User: The target is a Roadblock/LAMTOR2 domain-containing protein from Methanosarcinales: MANIQDSLSEILKELKNTGDIEASVISSNQGLVMVSDVPENVPEARLGAYTATIMGSAKTVMEEIQKNPPNMLIIRSPDAITIIMEAGKLAILSSLFRDEMNIGLVIVEMEKACRKISKILE
The starting binder is an antibody Fv: VH: EVQLVESGGGLVQPGGSLRLSCAASGYTYKRVYDHWVRQAPGKGLEWIGGINPKDGFTIFSPKFKGRFTISADTSKNTAYLQMNSLRAEDTAVYYCARVDPVLFKEYWGQGTLVTVSS VL: DIQMTQSPSSLSASVGDRVTITCRASSSVFRYNVHWYQQKPGKAPKLLIYSVDYLQSGVPSRFSGSRSGTDFTLTISSLQPEDFATYYCQQAFGPYTFGQGTKVEIK

Predicted complex (target, then binder):
């Protein structure tokens, strides 16, 4: 209770030690940042807000074609991969890494992290 | 105990400017989001915008973007609403609210009245 | 912008009544970003329910929230004297918007 932020931060530290993850953010479904582990020059609040917007838009797309809402998005660019994953009903976990060979590992570790986050918040 | 106190309201002429302050106490200024909400007499609630004081990122209702700006001074644990080019329809009680996204808690001030009239 | 159309605008009810207030979102998709507020005359709004159906600390269990599609509902299972107030829904996705409010009055 008094250490919720510390508990969430520890999850991000553990996650960073796997899969060569460079940055991670835990935010609310509104995009309000709870904790982050990002390089100093990264605008975390903007990333939190944009992550929530992207997830909301993806939910709209899937609902328009009468499918279940997504619980994970993968954003791939030539030099980076970002995975955005719902952590229960109250939070979103976003992680940035580079190596495509690590996608499977990062997904598994993020799913474990999301379960821990959900247990702390819910 | 967390307390928010708005100040800076009052009577102002159309076309004038006013800066509202929202001073917070009883809370460490870490990961919070400060919002401004107004309520015209006898009317409903209207969200103006919000700020993350840590990095200054703001989100505004499109209605107010350009005329109003939001800022924060973390050393004073205070958020500000700068209102320019005021009109009669800006007459309202202005509330500040602080959101703790980790605890899912909101704290509200008592509001400060702004009256725009000749 | 997502508009929230709240109904009814007012209602009269007796202590012990079940009260239901509905907000309809203008977009067909958003899930966990609707909040409900209670406001008494001369006071700031008070958060009752966040993220559709989570009760804020200290809020009595007679309050509940639900969603069906783009319709969001606040229910008071057994109205009490302290529940006479105006209620607002709020969507908190993108630029936030409030519903128009529902005034709950004693019959």
């Amino acid at each position: 209770m008094a250490n919720i932020q510390d508990s969430l931060s520890e999850i991000l530290k553990e996650l960073k030690n796997t899969g060569d993850i460079e940055a991670s953010v835990i935010s609310s479904n509104q995009g309000l940042v709870m904790v982050s582990d990002v390089p100093e020059n990264v605008p975390e609040a903007r990333l939190g807000a944009y992550t929530a917007t992207i997830m909301g838009s993806a939910k709209t797309v899937m609902e328009e074609i009468q499918k279940n809402p997504p619980n994970m998005l993968i954003i791939r660019s030539p030099d980076a991969i970002t995975i955005i994953m719902e952590a229960g009903k109250l939070a979103i976990l976003s992680s940035l890494f580079r190596d495509e060979m690590n996608i499977g590992l990062v997904i598994v570790e993020m799913e474990k992290a999301c379960r821990k986050i959900s247990k702390i918040l819910e | 105990e967390v307390q928010l106190v708005e100040s800076g309201g009052g009577l102002v002429q159309p076309g004038g400017s006013l800066r509202l302050s929202c001073a917070a106490s009883g809370y460490t200024y870490k990961r919070v989001y400060d919002h401004w909400v107004r309520q015209a007499p006898g009317k409903g609630l209207e969200w103006i915008g919000g700020i993350n004081p840590k990095d200054g990122f703001t989100i505004f209702s499109p209605k107010f973007k350009g005329r109003f700006t939001i800022s924060a001074d973390t050393s004073k644990n205070t958020a500000y609403l700068q209102m320019n080019s005021l009109r009669a329809e800006d007459t309202a009680v202005y509330y500040c609210a602080r959101v703790d996204p980790v605890l899912f808690k909101e704290y509200w001030g008592q509001g400060t009245l702004v009256t725009v009239s000749s | 912008d997502i508009q929230m159309t709240q109904s009814p605008s007012s209602l009269s009810a007796s202590v012990g009544d079940r009260v239901t207030i509905t907000c309809r979102a203008s977009s067909s998709v958003f899930r966990y970003n609707v909040h409900w507020y209670q406001q008494k005359p001369g006071k700031a709004p008070k958060l009752l329910i966040y993220s559709v159906d989570y009760l804020q600390s200290g809020v009595p269990s007679r309050f509940s929230g639900s969603r069906s599609g783009t319709d969001f509902t606040l229910t008071i299972s057994s109205l009490q004297p302290e529940d006479f107030a105006t209620y607002y829904c709020q969507q908190a996705f993108g630029p936030y918007t409030f519903g128009q409010g529902t005034k709950v009055e004693i019959k």
Where do they meet?

Reply: VH covers target residues L32 to S36 and the helix around E44 to A49. VL lies over N29 and Q30, the helix from A52 to T60, and the loop carrying K89 and L90. Numbering is sequential along each chain, and residues without a VH or VL label belong to the target. All structures and binding effects here are computed, not measured.

User: What happens with VH F57Y and VL Y54F?

Reply: The variant is predicted to bind more weakly. VH F57 in CDR-H2 packs against A45, R46 and A49, and VL Y54 in CDR-L2 against K89 and L90. With one hydroxyl added and another removed, the pose changes and neither ring keeps a steady contact. Either substitution could be responsible.

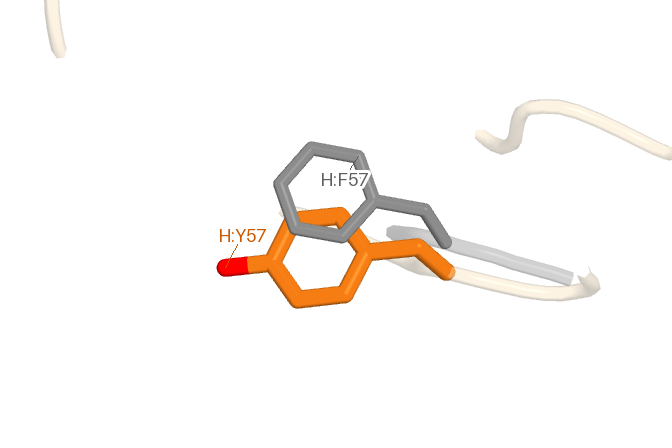
VH F57Y, with the old binder laid onto the new pose and no target residue near enough to draw; close-ups show old side chains gray, new ones orange and target residues blue. Dashes in these pictures mark polar contacts in a single prediction; the text goes by what most predictions agree on, which may be fewer bonds.

User: And VH I59L with VL Y32F?

Reply: Predicted binding is essentially unchanged, so the starting design remains the incumbent. VH position 59 makes no lasting contact either way. The CDR-L1 ring at VL 32 trades N29 and K89 for K59. VL gains hydrogen bonds to E64 and N29 while VH R31 loses V35 and S36, changes that may cancel.

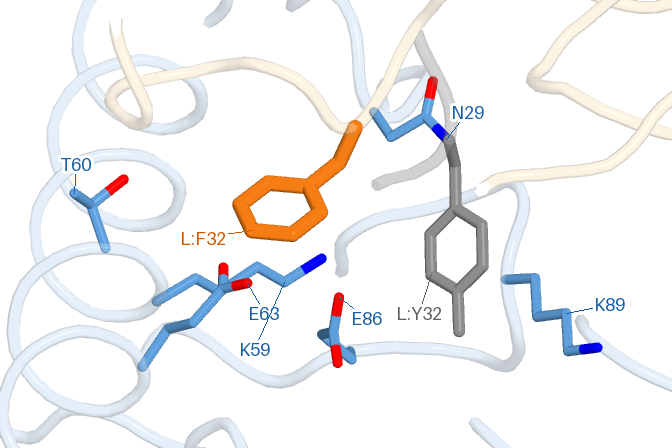
VL Y32F amid target N29, K59 and K89.

User: What about VL F93L, in CDR-L3?

Reply: Computed binding stays about level. Phenylalanine rests on A52 and T53, leucine only on A52. A smaller hydrophobic side chain seems adequate here, but the incumbent stands.

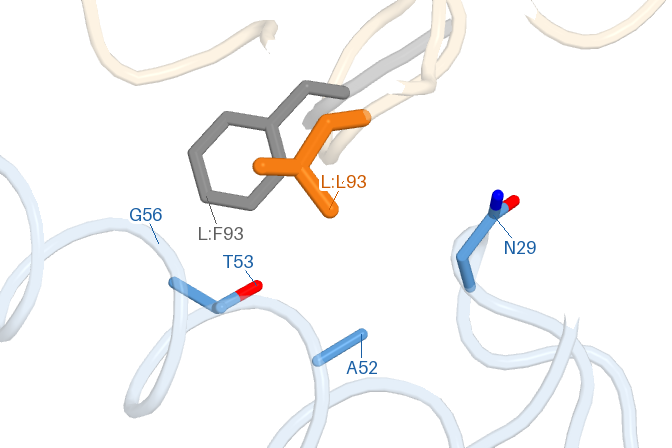
VL F93L beside target A52 and T53.

User: VL Y50P, in the framework?

Reply: This is expected to reduce affinity greatly, and no reliable pose emerges. The tyrosine only grazes L90, which explains little. Proline may distort the backbone leading into CDR-L2.

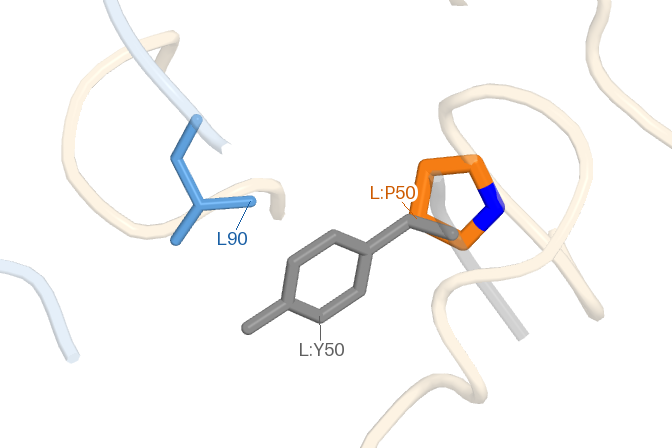
VL Y50P near target L90.

User: How does VL Y32R fare?

Reply: It is predicted to bind more tightly and becomes the incumbent. Arginine keeps the packing on K89, despite their like charges, and gives up N29. The benefit may come from the rest of CDR-L1 resettling: VL S28 now hydrogen-bonds to K59, VL F30 packs on I92, and VL R31 leaves P69 to bond with N29. VL Y96 loses its bond to Q30.

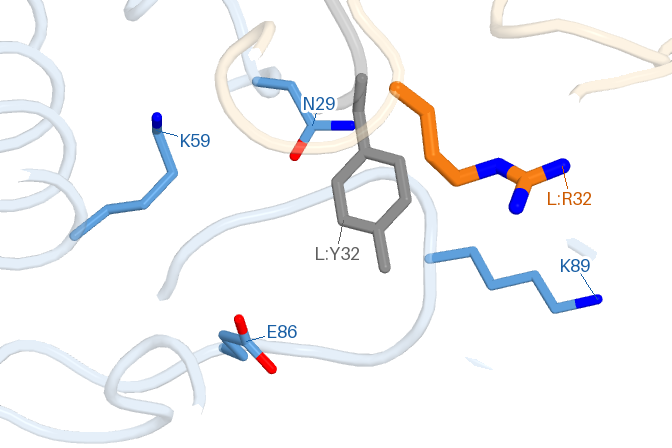
VL Y32R with target N29 and K89.

User: What do VL N33Y and VL H35N do together?

Reply: Computed binding goes down sharply. Like the asparagine, VL Y33 packs on N29 and Q30 and bonds to the N29 backbone, but it swaps a hydrogen bond to Q30 for one to the A52 backbone. VL position 35 only brushes Q30 either way. VL S28 loses K59 and E63, and VL F30 loses M55, so the pair may displace CDR-L1.

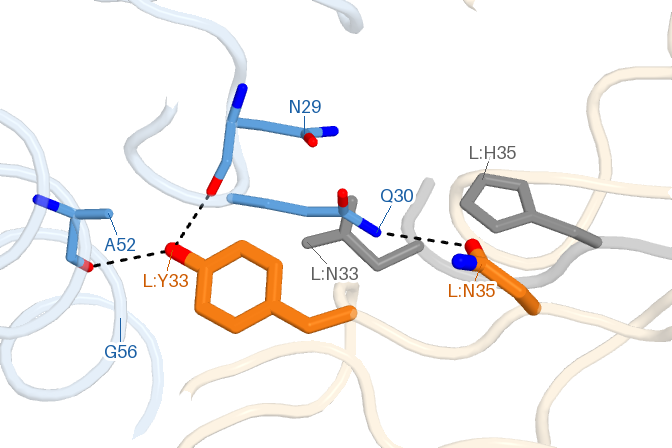
VL N33Y and VL H35N around target N29, Q30 and A52.

User: And VH D55S with VL F93G?

Reply: Predicted binding is greatly reduced. Glycine gives up the packing of VL F93 on A52 and G56. In CDR-H2, aspartate skims A45 and R46, serine only A45, and neighboring VH K54 loses its salt bridge to E44. Lost hydrophobic cover is a plausible cause, but the two substitutions cannot be separated.

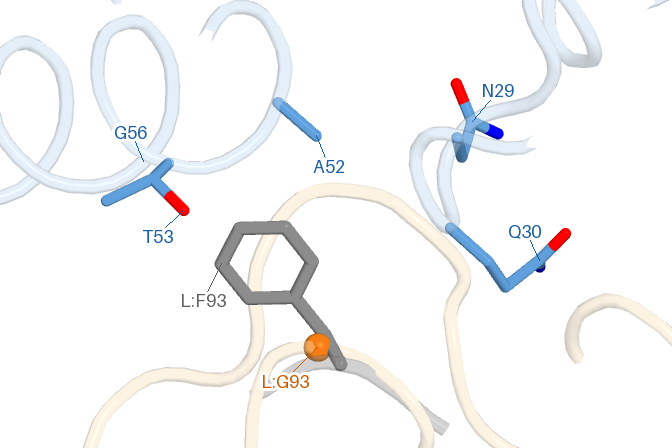
VL F93G facing target A52 and G56.

User: What about VL R31V with VL Y96V?

Reply: The variant is predicted to bind much more weakly, with no trustworthy pose. In the incumbent, VL R31 forms a salt bridge with E86 and hydrogen-bonds to N29 and the backbone of G88, K89 and A91. Valine's side chain can do none of this. VL Y96 merely brushes Q30 and L32, making the arginine the likelier loss, though both change at once.

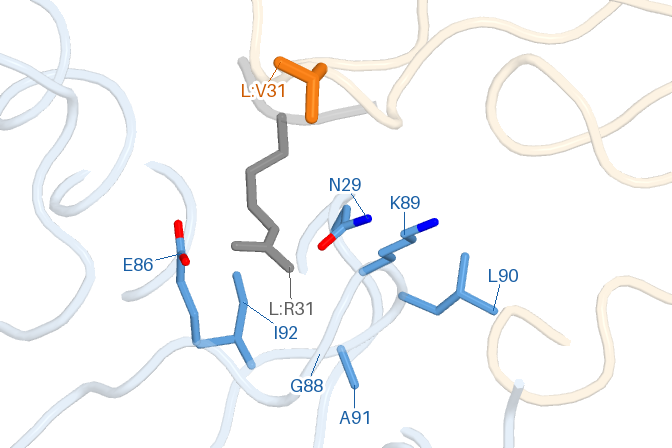
VL R31V laid onto the incumbent's pose, near target N29, E86 and G88 to I92.

User: VH R31G, in CDR-H1?

Reply: Computed binding falls steeply, and the pose becomes uncertain. This arginine lies along V33, M34 and V35 and pairs its charge with E44. Glycine offers neither packing nor charge, and probably loosens the loop too.

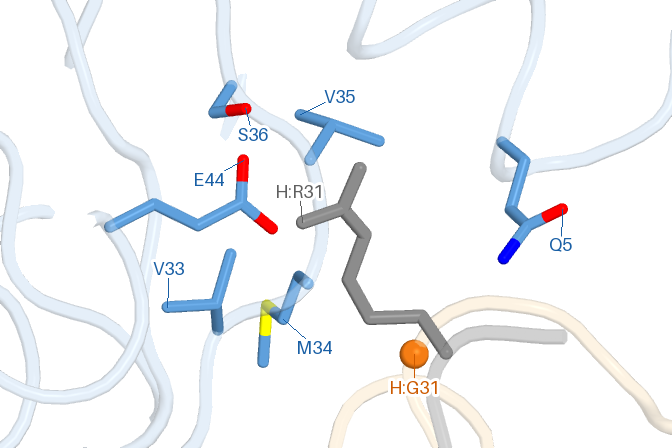
VH R31G laid onto the incumbent's pose, beside target V33 to S36 and E44.

User: How about VL S51Y, in CDR-L2?

Reply: A large reduction in affinity is expected, and no dependable pose is found. Serine makes only glancing contact with L90. There may be no room for a ring, though the contacts do not establish that.

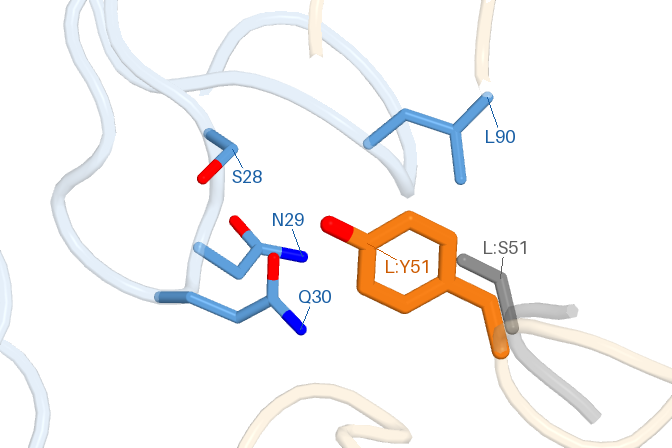
VL S51Y near target Q30 and L90.

User: And VH P101S, in CDR-H3?

Reply: Predicted binding is strongly reduced, with the placement left in doubt. Proline sits against L32 and restricts the backbone. Polar, more flexible serine probably sacrifices both hydrophobic contact and loop shape.

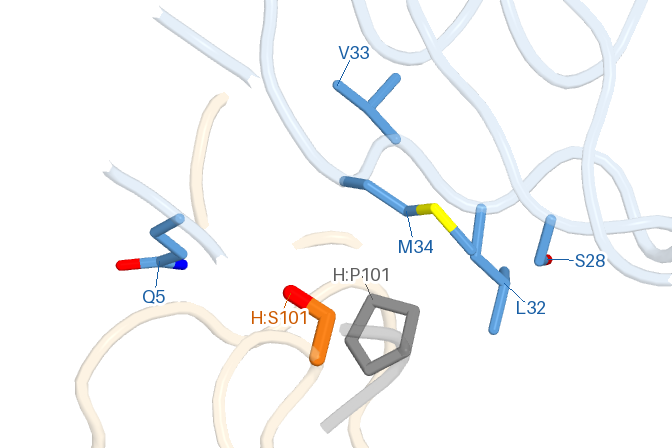
VH P101S laid onto the incumbent's pose, by target L32.

User: What does VL Y54N do?

Reply: Computed binding goes down. Tyrosine covers K89 and L90, whereas asparagine hardly reaches L90. Their hydrocarbon surface seems to suit a broad side chain, although the earlier paired variant leaves it unclear whether phenylalanine would serve.

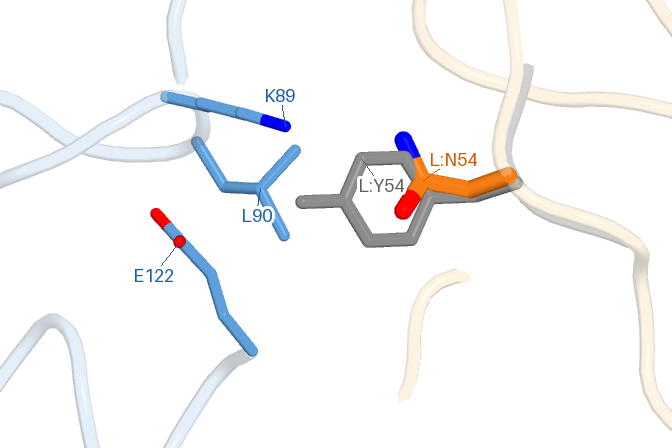
VL Y54N next to target K89 and L90.

User: VL S28D, in CDR-L1?

Reply: It is expected to reduce affinity. Serine hydrogen-bonds to both K59 and E63. Aspartate loses those bonds and brings a negative charge close to E63, so repulsion is a likely cause. VL F93 also slips off G56.

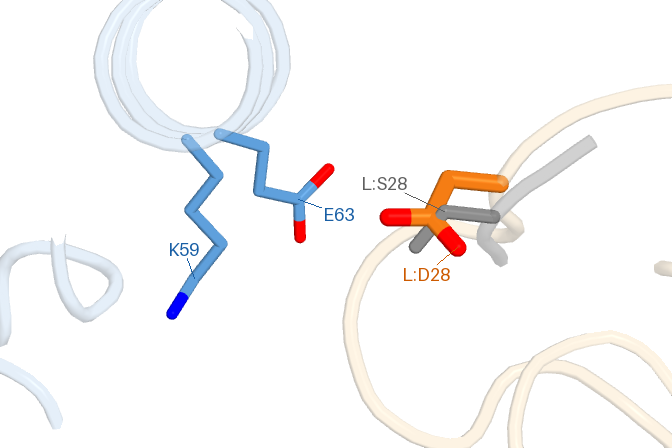
VL S28D with target K59 and E63.

User: And VH D55E?

Reply: This is expected to enhance affinity, and the variant takes over as incumbent. Aspartate only skims A45 and R46, while glutamate packs along P43, E44 and A45 and hydrogen-bonds to the backbone of E44, A45 and R46. The extra methylene probably brings the carboxylate to the exposed amides at the start of the helix. The gain comes despite VH K54 losing E44 and VH R31 losing M34.

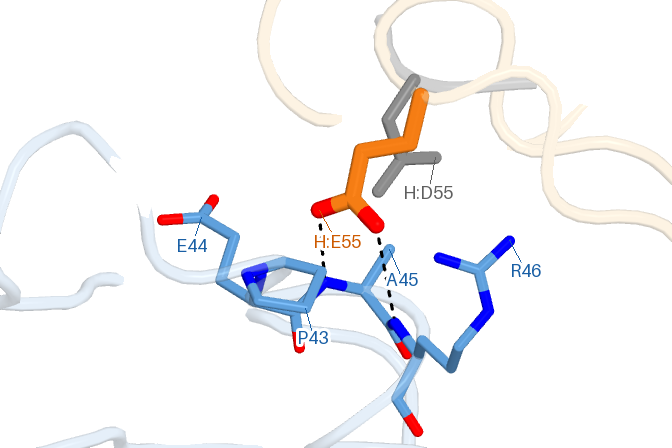
VH D55E against target P43, E44, A45 and R46.

User: What about VL F30N, in CDR-L1?

Reply: The variant is predicted to bind more weakly. Phenylalanine nestles among M55, G56, K59 and I92, where small, polar asparagine finds no stable contact. VL R31 leaves N29 and pairs with E63, VL S28 loses K59, and VL Y96 regains Q30. The ring apparently helps position the loop.

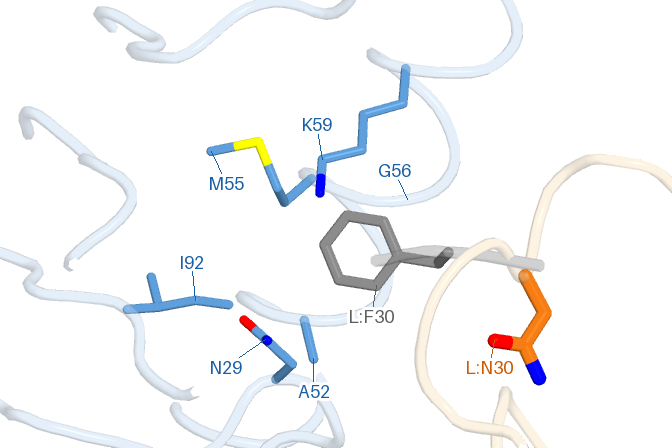
VL F30N among target M55, G56, K59 and I92.

User: How does VH V102F, in CDR-H3, fare?

Reply: Computed binding drops substantially. Valine packs on I4, Q5 and M34. Phenylalanine keeps these and adds L8 and V35, while VL N33 gains a bond to Q30. The contacts do not explain the drop, though the larger ring may strain the fit.

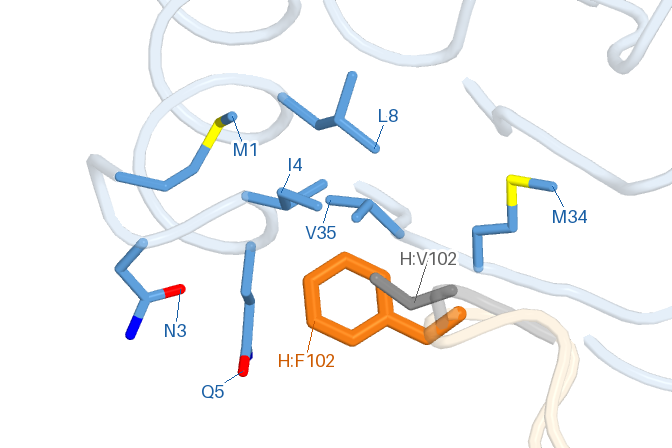
VH V102F with target I4, Q5, L8, M34 and V35.

User: And VH N52Y with VL G94P?

Reply: Predicted binding is improved, making this the incumbent. In CDR-H2, asparagine packs only on A45, whereas tyrosine also lies against E44 and hydrogen-bonds to it. In CDR-L3, proline lightly touches Q30 where glycine had no steady contact, and may stiffen the loop. VH K54 recovers its salt bridge to E44, and VL N33 and VL F93 engage Q30, while VH E55 loses packing on A45 and VL F93 on G56. Neither substitution can be credited alone.

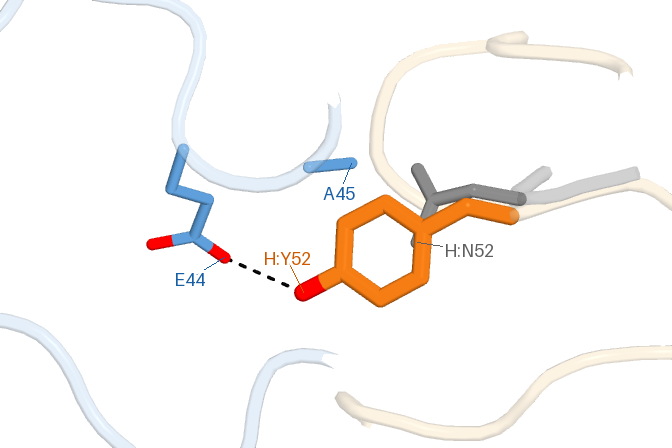
VH N52Y beside target E44 and A45.

User: Which design is best overall?

Reply: The one carrying VL Y32R, VH D55E, VH N52Y and VL G94P. It is predicted to bind much more tightly than the start, with a confidently modelled interface: VH: EVQLVESGGGLVQPGGSLRLSCAASGYTYKRVYDHWVRQAPGKGLEWIGGIYPKEGFTIFSPKFKGRFTISADTSKNTAYLQMNSLRAEDTAVYYCARVDPVLFKEYWGQGTLVTVSS VL: DIQMTQSPSSLSASVGDRVTITCRASSSVFRRNVHWYQQKPGKAPKLLIYSVDYLQSGVPSRFSGSRSGTDFTLTISSLQPEDFATYYCQQAFPPYTFGQGTKVEIK

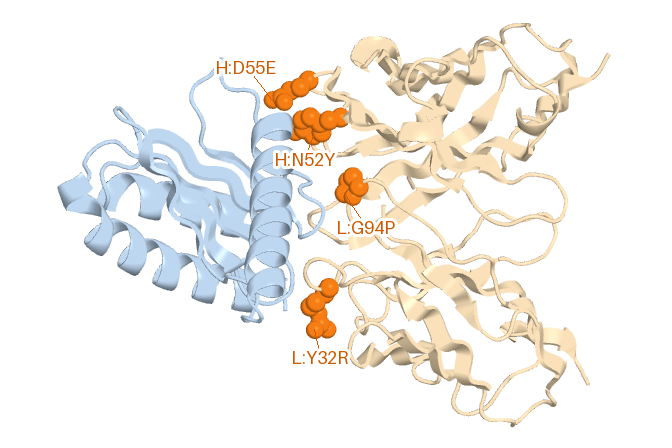
The whole final complex, with the target pale blue, the binder pale orange and side chains that differ from the start as orange spheres.

User: So what does this target want from a binder?

Reply: Around E44, the predictions favor arginine at VH 31 and a glutamate at VH 55 long enough to reach the helix backbone. Tyrosine at VH 52 and proline at VL 94 are supported only as a pair. In CDR-L1, they favor neutral serine at VL 28 for K59 and E63, and arginine at VL 32. Arginine at VL 31 for E86 and asparagine at VL 33 for Q30 also look worth keeping, on evidence from paired substitutions.

Nonpolar surfaces appear to want fitted cover: VH P101 on L32, VH V102 on I4 and M34, VL F30 between M55 and I92, VL Y54 on K89 and L90, and phenylalanine or leucine at VL 93 on A52.

The predictions argue against negative charge beside E63, small polar replacements for the packing rings, proline at VL 50, and aromatic bulk at VL 51 or VH 102, even where it adds contacts.